# Side-chain replacements in a minibinder against PM1958

The target is UPF0306 protein PM1958 from Pasteurella multocida.

Target sequence: MHKRVVDFIKKQYLFTLACTENNLPWANAFYYVFDEKENRLIYITGDQTHHAKVLRNNSRVAGTIFVPTKFVPSLQGVQFTGRSSQLFSTQAEQARALYKTEYSHHLIDQLTVWQVELEYVRLVDNSLGLFSTIEWRKGQVVEETDHYA

Starting binder sequence: GKVVPSYEDFKKDLSEILKEIEASAKAKPAKAEKILKKLKILIDRYSNDTQMKALFESLYSFAEEKAGKGYNEEDQLVLEFVYLVMT

Predicted starting complex, target first:
């Protein structure tokens, strides 16, 4: 994943996650931690939430991470797709430990731990020029673009 | 017997108590006592669900700590965190 994309995701803390069941969309915001080593987002939530029930039946997700601004030249954000699933046992405790590097709240130990395995990421960053984007796909070999003007 | 609360009852109870906690941040200490009493009732009401009980216990500790002192932007983020992770 390109360093600019990684740095942006690491700097933010809140994403919107969209899920669907029977072609009916649902969306929630979550506080996340980015696990760069595994290219995943870690979040926590309650077991009986609507999104948790939806995600247990359909793991496919899309989402966004945008910096709120009215100043268009400063517009920066990520759009992503992937799969979100609940973690259990050792994997849950490893992810929870990583989550605790950024957040401290006693509910973190009481709630279910989830991940988003990123499959596609697009950074929109107008500071690089209007309509500038950088993309990443899972399983793609990372190559420098050699045809910049 | 006692009626077991539904998840919809939980969402309503959570929304109502969060609004009262937020409003009480600018109110006299007497309002804090009322909120703490309501939170004890909610802790008991949800005692059979570990996550819901832990939620209302965390709100009790928060409200008790901030009683009569108000709260800052970081405190507001705690309330938003609770809302987002539980709903």
């Amino acid at each position: 994943m390109h360093k600019r994309v990684v740095d942006f995701i690491k700097k933010q803390y809140l994403f919107t996650l969209a899920c669907t069941e029977n072609n009916l969309p649902w969306a929630n915001a979550f506080y996340y931690v980015f696990d760069e080593k595994e290219n995943r987002l870690i979040y926590i939530t309650g077991d009986q939430t609507h999104h948790a029930k939806v995600l247990r039946n359909n793991s496919r997700v899309a989402g966004t991470i945008f910096v709120p601004t009215k100043f268009v030249p400063s517009l920066q954000g990520v759009q992503f797709t992937g799969r979100s699933s609940q973690l259990f046992s050792t994997q849950a405790e490893q992810a929870r430990a990583l989550y605790k590097t950024e957040y401290s709240h006693h509910l973190i130990d009481q709630l279910t731990v989830w991940q988003v395995e990123l499959e596609y990421v697009r950074l929109v960053d107008n500071s690089l020029g209007l309509f500038s984007t950088i993309e990443w796909r899972k399983g793609q070999v990372v190559e420098e673009t050699d045809h910049y003007a | 017997g006692k009626v077991v609360p539904s998840y919809e009852d939980f969402k309503k109870d959570l929304s109502e108590i969060l609004k009262e906690i937020e409003a009480s941040a600018k109110a006299k200490p007497a309002k804090a006592e009322k909120i703490l009493k309501k939170l004890k009732i909610l802790i008991d009401r949800y005692s059979n669900d570990t996550q819901m009980k832990a939620l209302f216990e965390s709100l009790y500790s928060f409200a008790e700590e901030k009683a009569g002192k108000g709260y800052n932007e970081e405190d507001q983020l705690v309330l938003e965190f609770v809302y987002l992770v539980m709903t």

All structures and outcomes described here are computed predictions, and none has been measured.

## Round 1: Ser61Ile, Val78Phe and Thr87Asn

With these three replacements, predicted binding comes out stronger than for the starting sequence. The start cannot be placed reliably on the target, whereas this variant can. Binder Phe78 rests against target His105, Ile61 grazes target His106, and the terminal Asn87 lies loosely by target Asn28, Thr49 and His51. An aromatic ring against histidine is a plausible gain, but the three effects cannot be separated. This variant becomes the parent sequence.

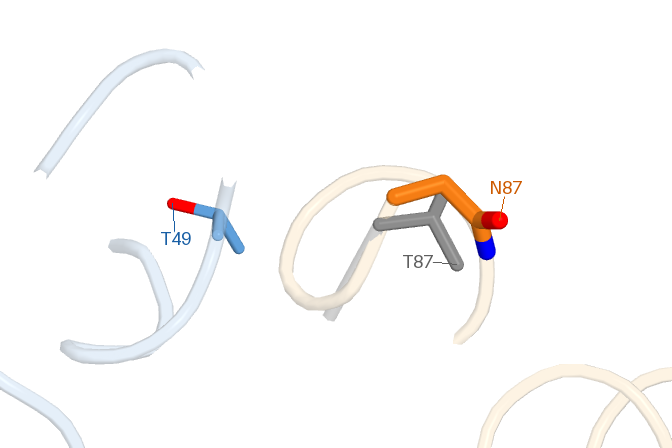
Thr87Asn beside target Thr49, with the old side chain in gray, the new one in orange and the target in blue. Throughout, dashed lines are the polar contacts of just the one model drawn; a bond that most other predictions lack is treated as absent in the text.

## Round 2: Asn87Leu

With Asn87Leu applied, binding is predicted to be maintained. Leucine skims target Asn28, Thr49 and His51 just as asparagine does, so it probably buries little of its hydrophobic surface. Contacts elsewhere shift without net benefit, and the parent sequence keeps Asn87.

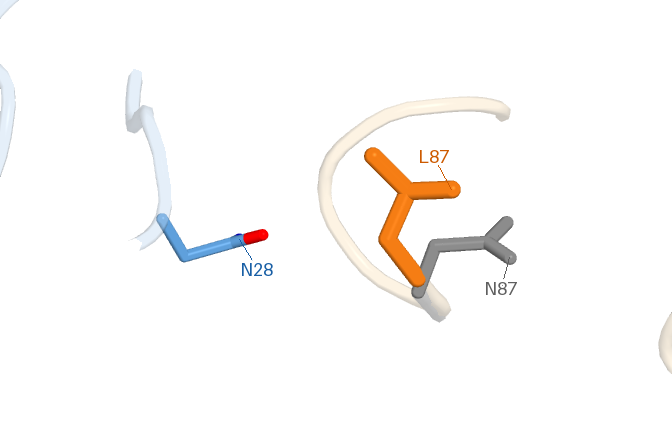
Asn87Leu beside target Asn28.

## Round 3: Gln76Glu, Met86Leu and Asn87Phe

Once these replacements are made, the modelled interaction is slightly undermined. In the parent sequence, Met86 lies against target Gly46, Asn87 is peripheral and Gln76 has no lasting contact. The variant's placement is too uncertain for contacts to explain the loss, and it is set aside.

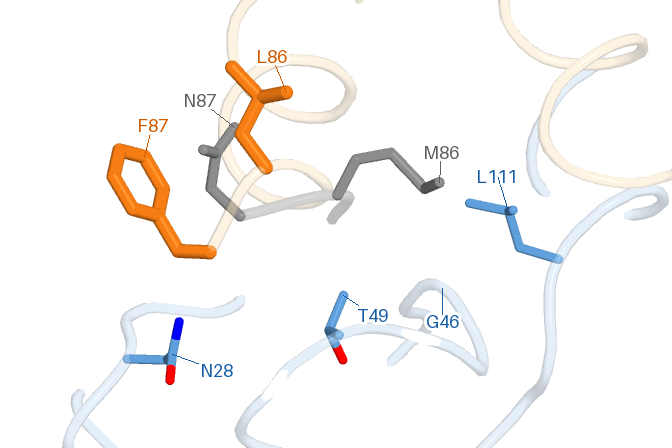
Asn87Phe and Met86Leu with target Asn28, Gly46, Thr49 and Leu111.

## Round 4: Glu80Asn and Val85Ala

For Glu80Asn with Val85Ala, the prediction is enhanced binding. Both sit in the binder's fourth helix. Asn80 stays against target Tyr31, without glutamate's charge. Ala85 gives up valine's packing against target Thr45 and Leu111 but retains the backbone hydrogen bonds to target Thr45 and Gly46. A small side chain may suit such a close main-chain approach, although either replacement could be responsible. Both are carried forward.

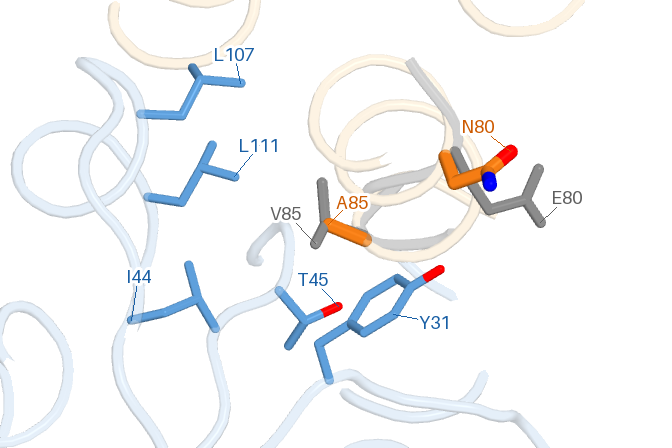
Val85Ala and Glu80Asn with target Tyr31, Ile44, Thr45, Leu107 and Leu111.

## Round 5: Gln51Thr, Ile61Gln and Phe81Val

With these replacements, computed binding comes out far weaker than for the parent sequence. Binder Phe81 fills a largely hydrophobic pocket of target Tyr31, Ile44, Tyr99, His105, Leu107 and Leu111, while valine reaches only target Tyr31, Ile44 and Tyr103. Thr51 loses glutamine's hydrogen bond to the target Asp47 backbone, and Gln61 loosens the contact with target His106. I suspect the underfilled pocket most, though all three may contribute. None is kept.

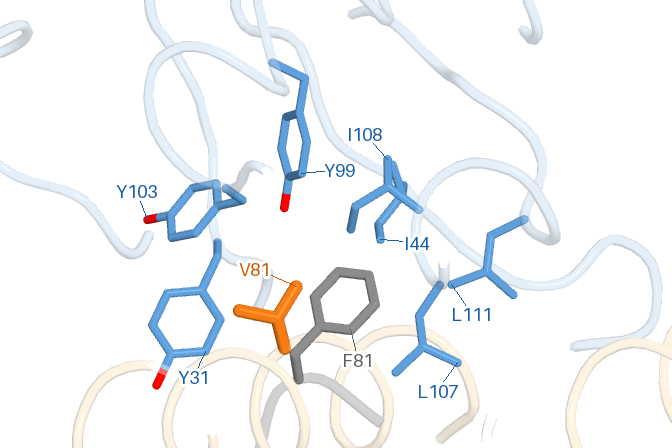
Phe81Val among target Tyr31, Ile44, Tyr99, Tyr103, Leu107, Ile108 and Leu111.

## Round 6: Gly70Glu

With Gly70Glu applied, binding is expected to be maintained. This binder loop position makes no persistent contact with either side chain. A hydrogen bond appears between binder Glu74 and target Ser104 without evident benefit, and the parent sequence stands.

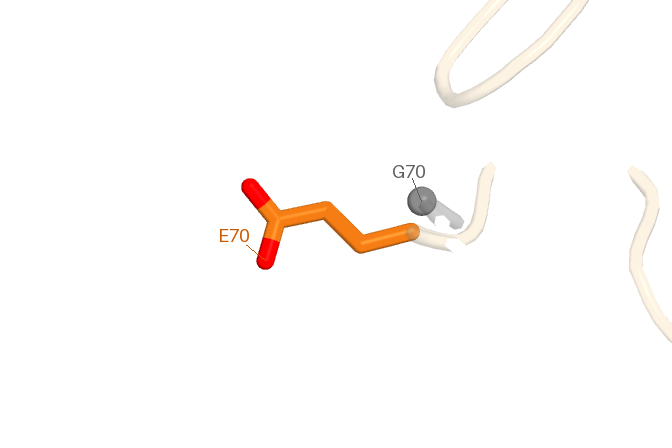
Gly70Glu, with no target residue near enough to be drawn.

## Round 7: Leu55Thr

Once Leu55Thr is made, the predicted interaction is greatly strengthened. Leucine, in the binder's third helix, leans on target Leu107, which threonine only brushes. The gains come in the fourth helix: Val82 now meets target Leu107, Asn80 hydrogen-bonds to target Tyr31, and the Leu84 backbone bonds to target Asn28. My reading is that the smaller residue lets the neighbouring helix settle more closely. Thr55 joins the parent sequence.

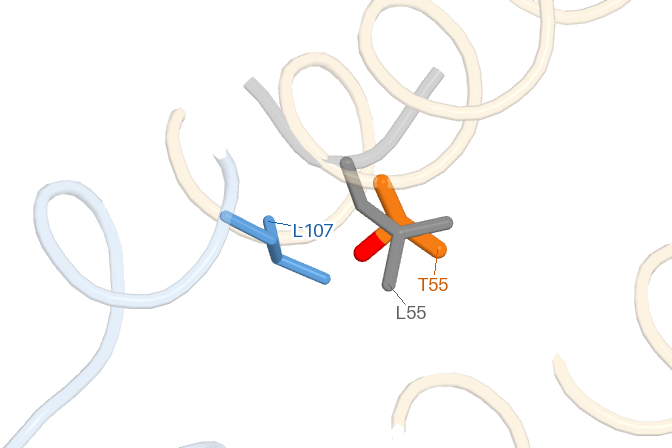
Leu55Thr beside target Leu107.

## Round 8: Gln51Pro

For Gln51Pro, the prediction is reduced binding. Glutamine, in the third helix, hydrogen-bonds to the target Asp47 backbone and lies along target Asp47 and Leu111. Proline makes only glancing contact with target Gln110 and Leu111, and binder Phe81 parts from target Tyr31. The compact ring probably lacks the reach and may also disturb the helix. Gln51 stays.

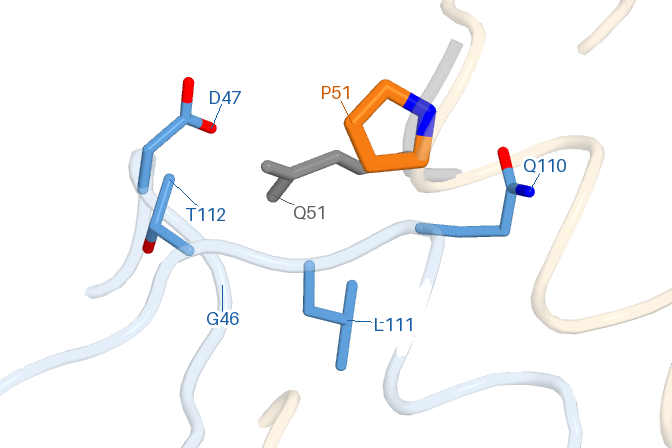
Gln51Pro with target Gly46, Asp47, Gln110, Leu111 and Thr112.

## Round 9: Phe81Met and Asn87Tyr

With Phe81Met and Asn87Tyr, modelled binding comes out far weaker than for the parent sequence. Methionine still meets the pocket's aromatic residues but loses target Ile44, Leu107, Ile108 and Leu111. Tyr87 merely brushes target Thr49, and hydrogen bonds to target Asn28, Tyr31 and Gln48 disappear elsewhere. As in round 5, removing the phenyl ring is the likely cause, though it is not isolated. Both replacements are dropped.

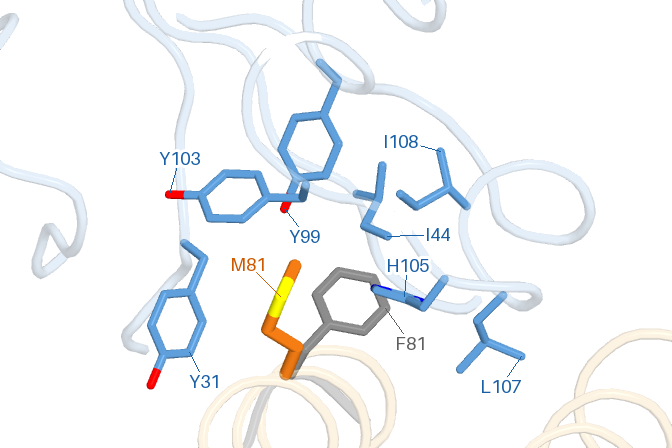
Phe81Met among target Tyr31, Ile44, Tyr99, Tyr103, His105, Leu107 and Ile108.

## Round 10: Gln51Glu

With Gln51Glu applied, predicted binding is maintained. Glutamate has nearly glutamine's shape, keeps its hydrogen bond and packing, and also meets target Gly46. The charge appears tolerated even beside target Asp47. The bond from binder Leu84 to target Asn28 is lost at no apparent cost. The parent sequence is unchanged.

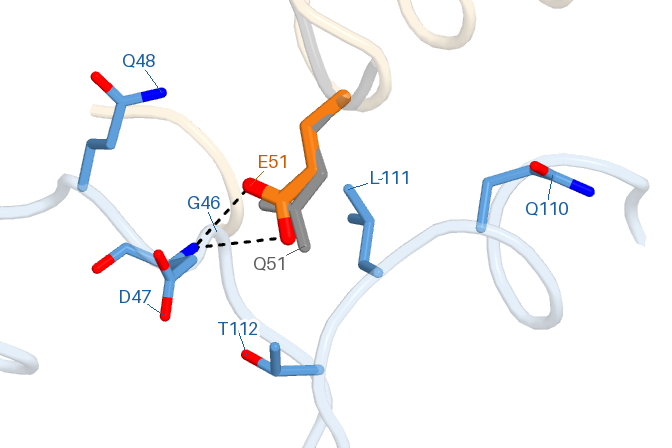
Gln51Glu with target Gly46, Asp47, Gln48, Gln110, Leu111 and Thr112.

## Round 11: Gln51Ile

Once Gln51Ile is made, the computed interaction is preserved. Isoleucine's side chain cannot hydrogen-bond to the target backbone, yet it still covers target Asp47 and Leu111. Taken with proline and glutamate, this suggests that packing matters more here than the hydrogen bond. The parent sequence retains Gln51.

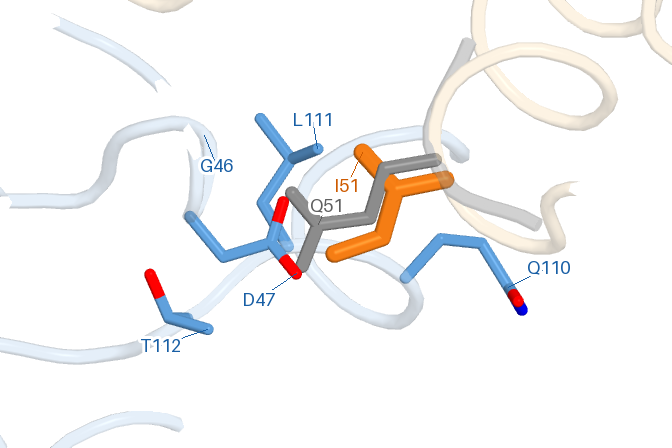
Gln51Ile with target Gly46, Asp47, Gln110, Leu111 and Thr112.

## Round 12: Glu22Ile and Leu77Arg

For Glu22Ile with Leu77Arg, the prediction is essentially unchanged binding. Binder position 22, in the first helix, is off the interface. Leu77, in the fourth, contacts target Tyr31, Tyr103 and His105. Arginine loses the histidine but keeps the tyrosines, perhaps because its long aliphatic stem substitutes for leucine. Neither replacement is adopted.

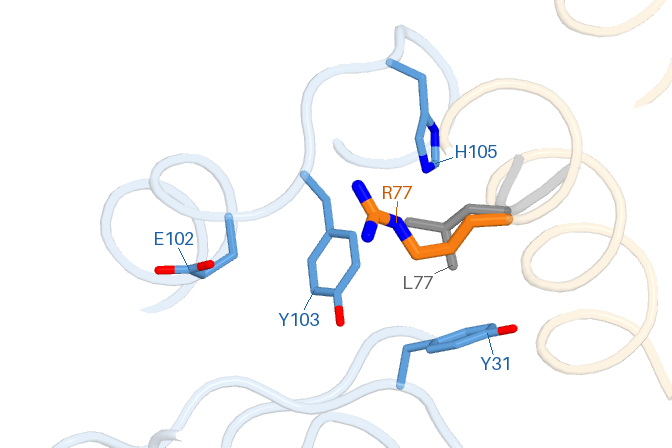
Leu77Arg with target Tyr31, Glu102, Tyr103 and His105.

## Round 13: Lys34Glu, Gln51Glu and Phe78Glu

With these three glutamates, predicted binding comes out weaker than for the parent sequence. Binder position 34 has no stable target contact, and Gln51Glu is neutral alone, which points toward Phe78Glu. Glutamate still meets target His105 but may be a poorer partner than an aromatic face, and hydrogen bonds to target Tyr31 and Asn28 are lost elsewhere. The accumulated negative charge could also matter. The variant is set aside.

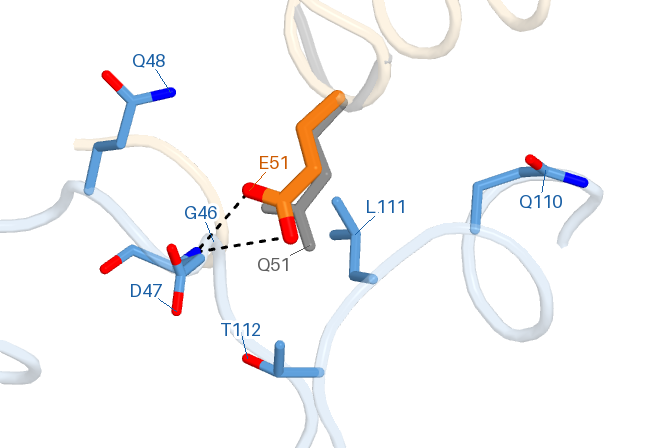
Gln51Glu near target Gly46, Asp47, Gln48, Gln110, Leu111 and Thr112.

## Round 14: Glu8Asp, Asp44Lys and Leu77Arg

With these replacements applied, binding is expected to hold steady. Binder positions 8 and 44 make no lasting contact, and Arg77 again keeps target Tyr31 and Tyr103. Binder Ser58 gains a hydrogen bond and packing with target His106, while positions 77 and 81 lose target His105. The parent sequence stands.

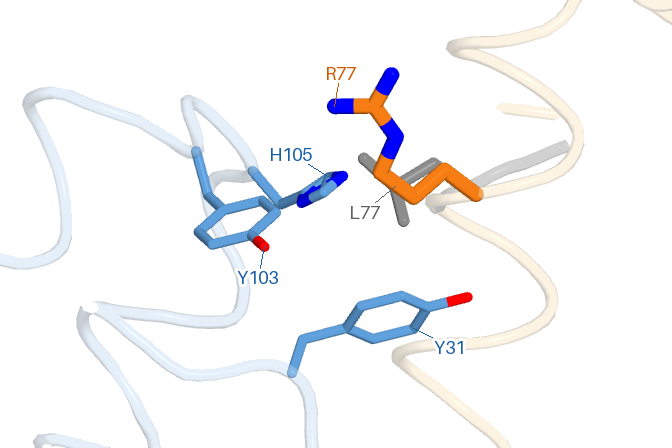
Leu77Arg with target Tyr31, Tyr103 and His105.

## Round 15: Tyr7Met and Leu77Val

Once Tyr7Met and Leu77Val are made, the modelled interaction is undermined. Met7 retains tyrosine's contacts with target Gln48 and Thr49, although binder Asp49 loses its hydrogen bond to that glutamine. Val77 keeps the same target tyrosines as the tolerated arginine, so the contacts do not single out a cause. Both new side chains are smaller and may cover less surface. Neither is kept.

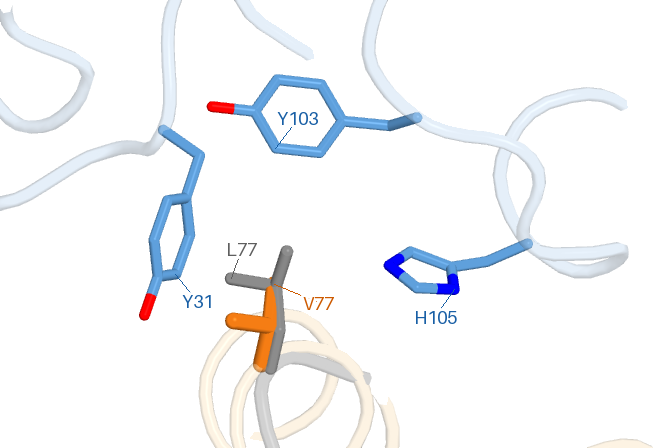
Leu77Val with target Tyr31, Tyr103 and His105.

## Round 16: Met52Tyr, Ala85Val and Asn87Phe

For this combination, the prediction is reduced binding. Binder Tyr52 turns a faint contact with target Gln48 into a hydrogen bond, and Phe87 only grazes target Thr49. Val85 adds packing against target Ile44, Thr45 and Leu111, but binder Val82 comes away from target Leu107. Extra bulk at 85 may prop the helix off the surface, which would agree with round 4, although neither round isolates it. The variant is dropped.

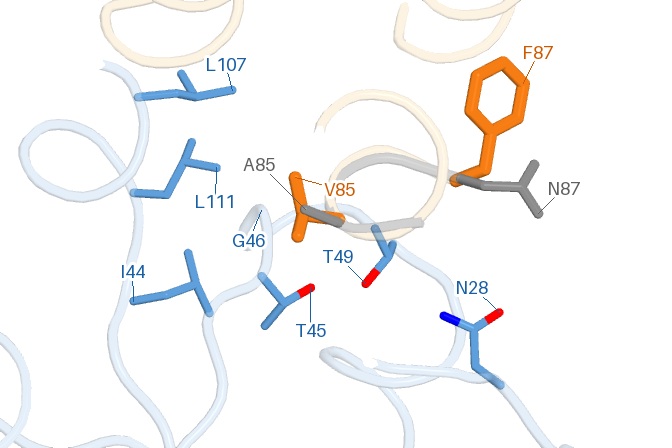
Ala85Val and Asn87Phe with target Asn28, Ile44, Thr45, Gly46, Thr49, Leu107 and Leu111.

## Round 17: Leu84Val

With Leu84Val, computed binding comes out weaker than for the parent sequence. Leucine lies against target Ala29 and Tyr31, with its backbone bonded to target Asn28. Valine shifts to target Phe30 and Tyr31 and loses that bond, though the same loss is harmless in rounds 10 to 12. More telling, target Tyr31 loses both its hydrogen bond with binder Asn80 and its contact with binder Phe81. The shorter, β-branched side chain probably seats the helix less well on this strand. Leu84 stays.

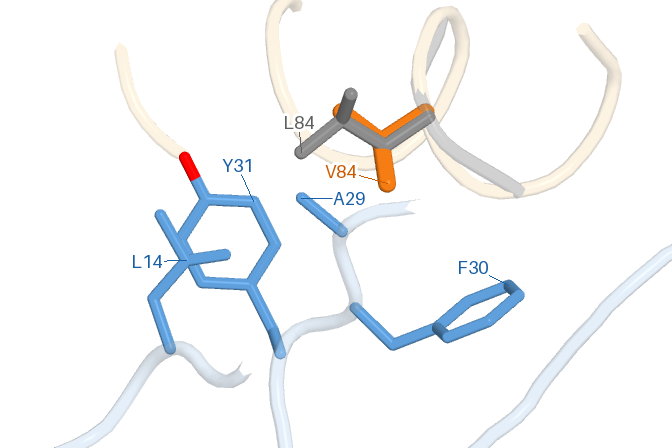
Leu84Val with target Leu14, Ala29, Phe30 and Tyr31.

## The final design and what the target wants

The best design is the round 7 variant, carrying Leu55Thr, Ser61Ile, Val78Phe, Glu80Asn, Val85Ala and Thr87Asn. It is predicted to bind far better than the start, with moderate confidence in the modelled interface.

Final binder sequence: GKVVPSYEDFKKDLSEILKEIEASAKAKPAKAEKILKKLKILIDRYSNDTQMKATFESLYIFAEEKAGKGYNEEDQLFLNFVYLAMN

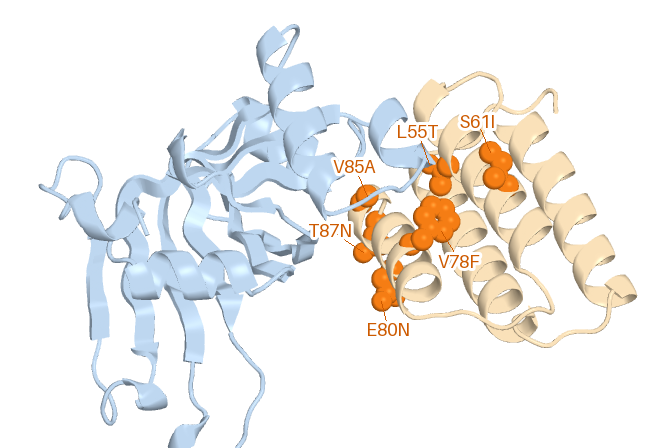
The whole final complex, with the target in pale blue, the binder in pale orange and the side chains that differ from the start as orange spheres.

The predictions favor an interface carried by the binder's fourth helix, with Phe81 in the pocket formed by target Tyr31, Ile44, Tyr99, His105, Leu107, Ile108 and Leu111. Around it they favor Leu84 and Asn80 against target Tyr31, phenylalanine at 78 against target His105, and leucine or arginine at 77. Alanine appears to suit position 85, where the backbone bonds to target Thr45 and Gly46.

In the third helix, they favor threonine over leucine at 55, and a side chain at 51 that covers target Asp47 and Leu111, as glutamine, glutamate and isoleucine all do. Binder Tyr7 and Asp49 add support at target Gln48, while the replacements tried away from the interface bring no predicted gain.

The clearest things to avoid are proline at 51 and valine at 84, each unfavorable alone. Combined replacements also argue strongly against giving up the ring at 81, and more tentatively against glutamate at 78 or added bulk at 85.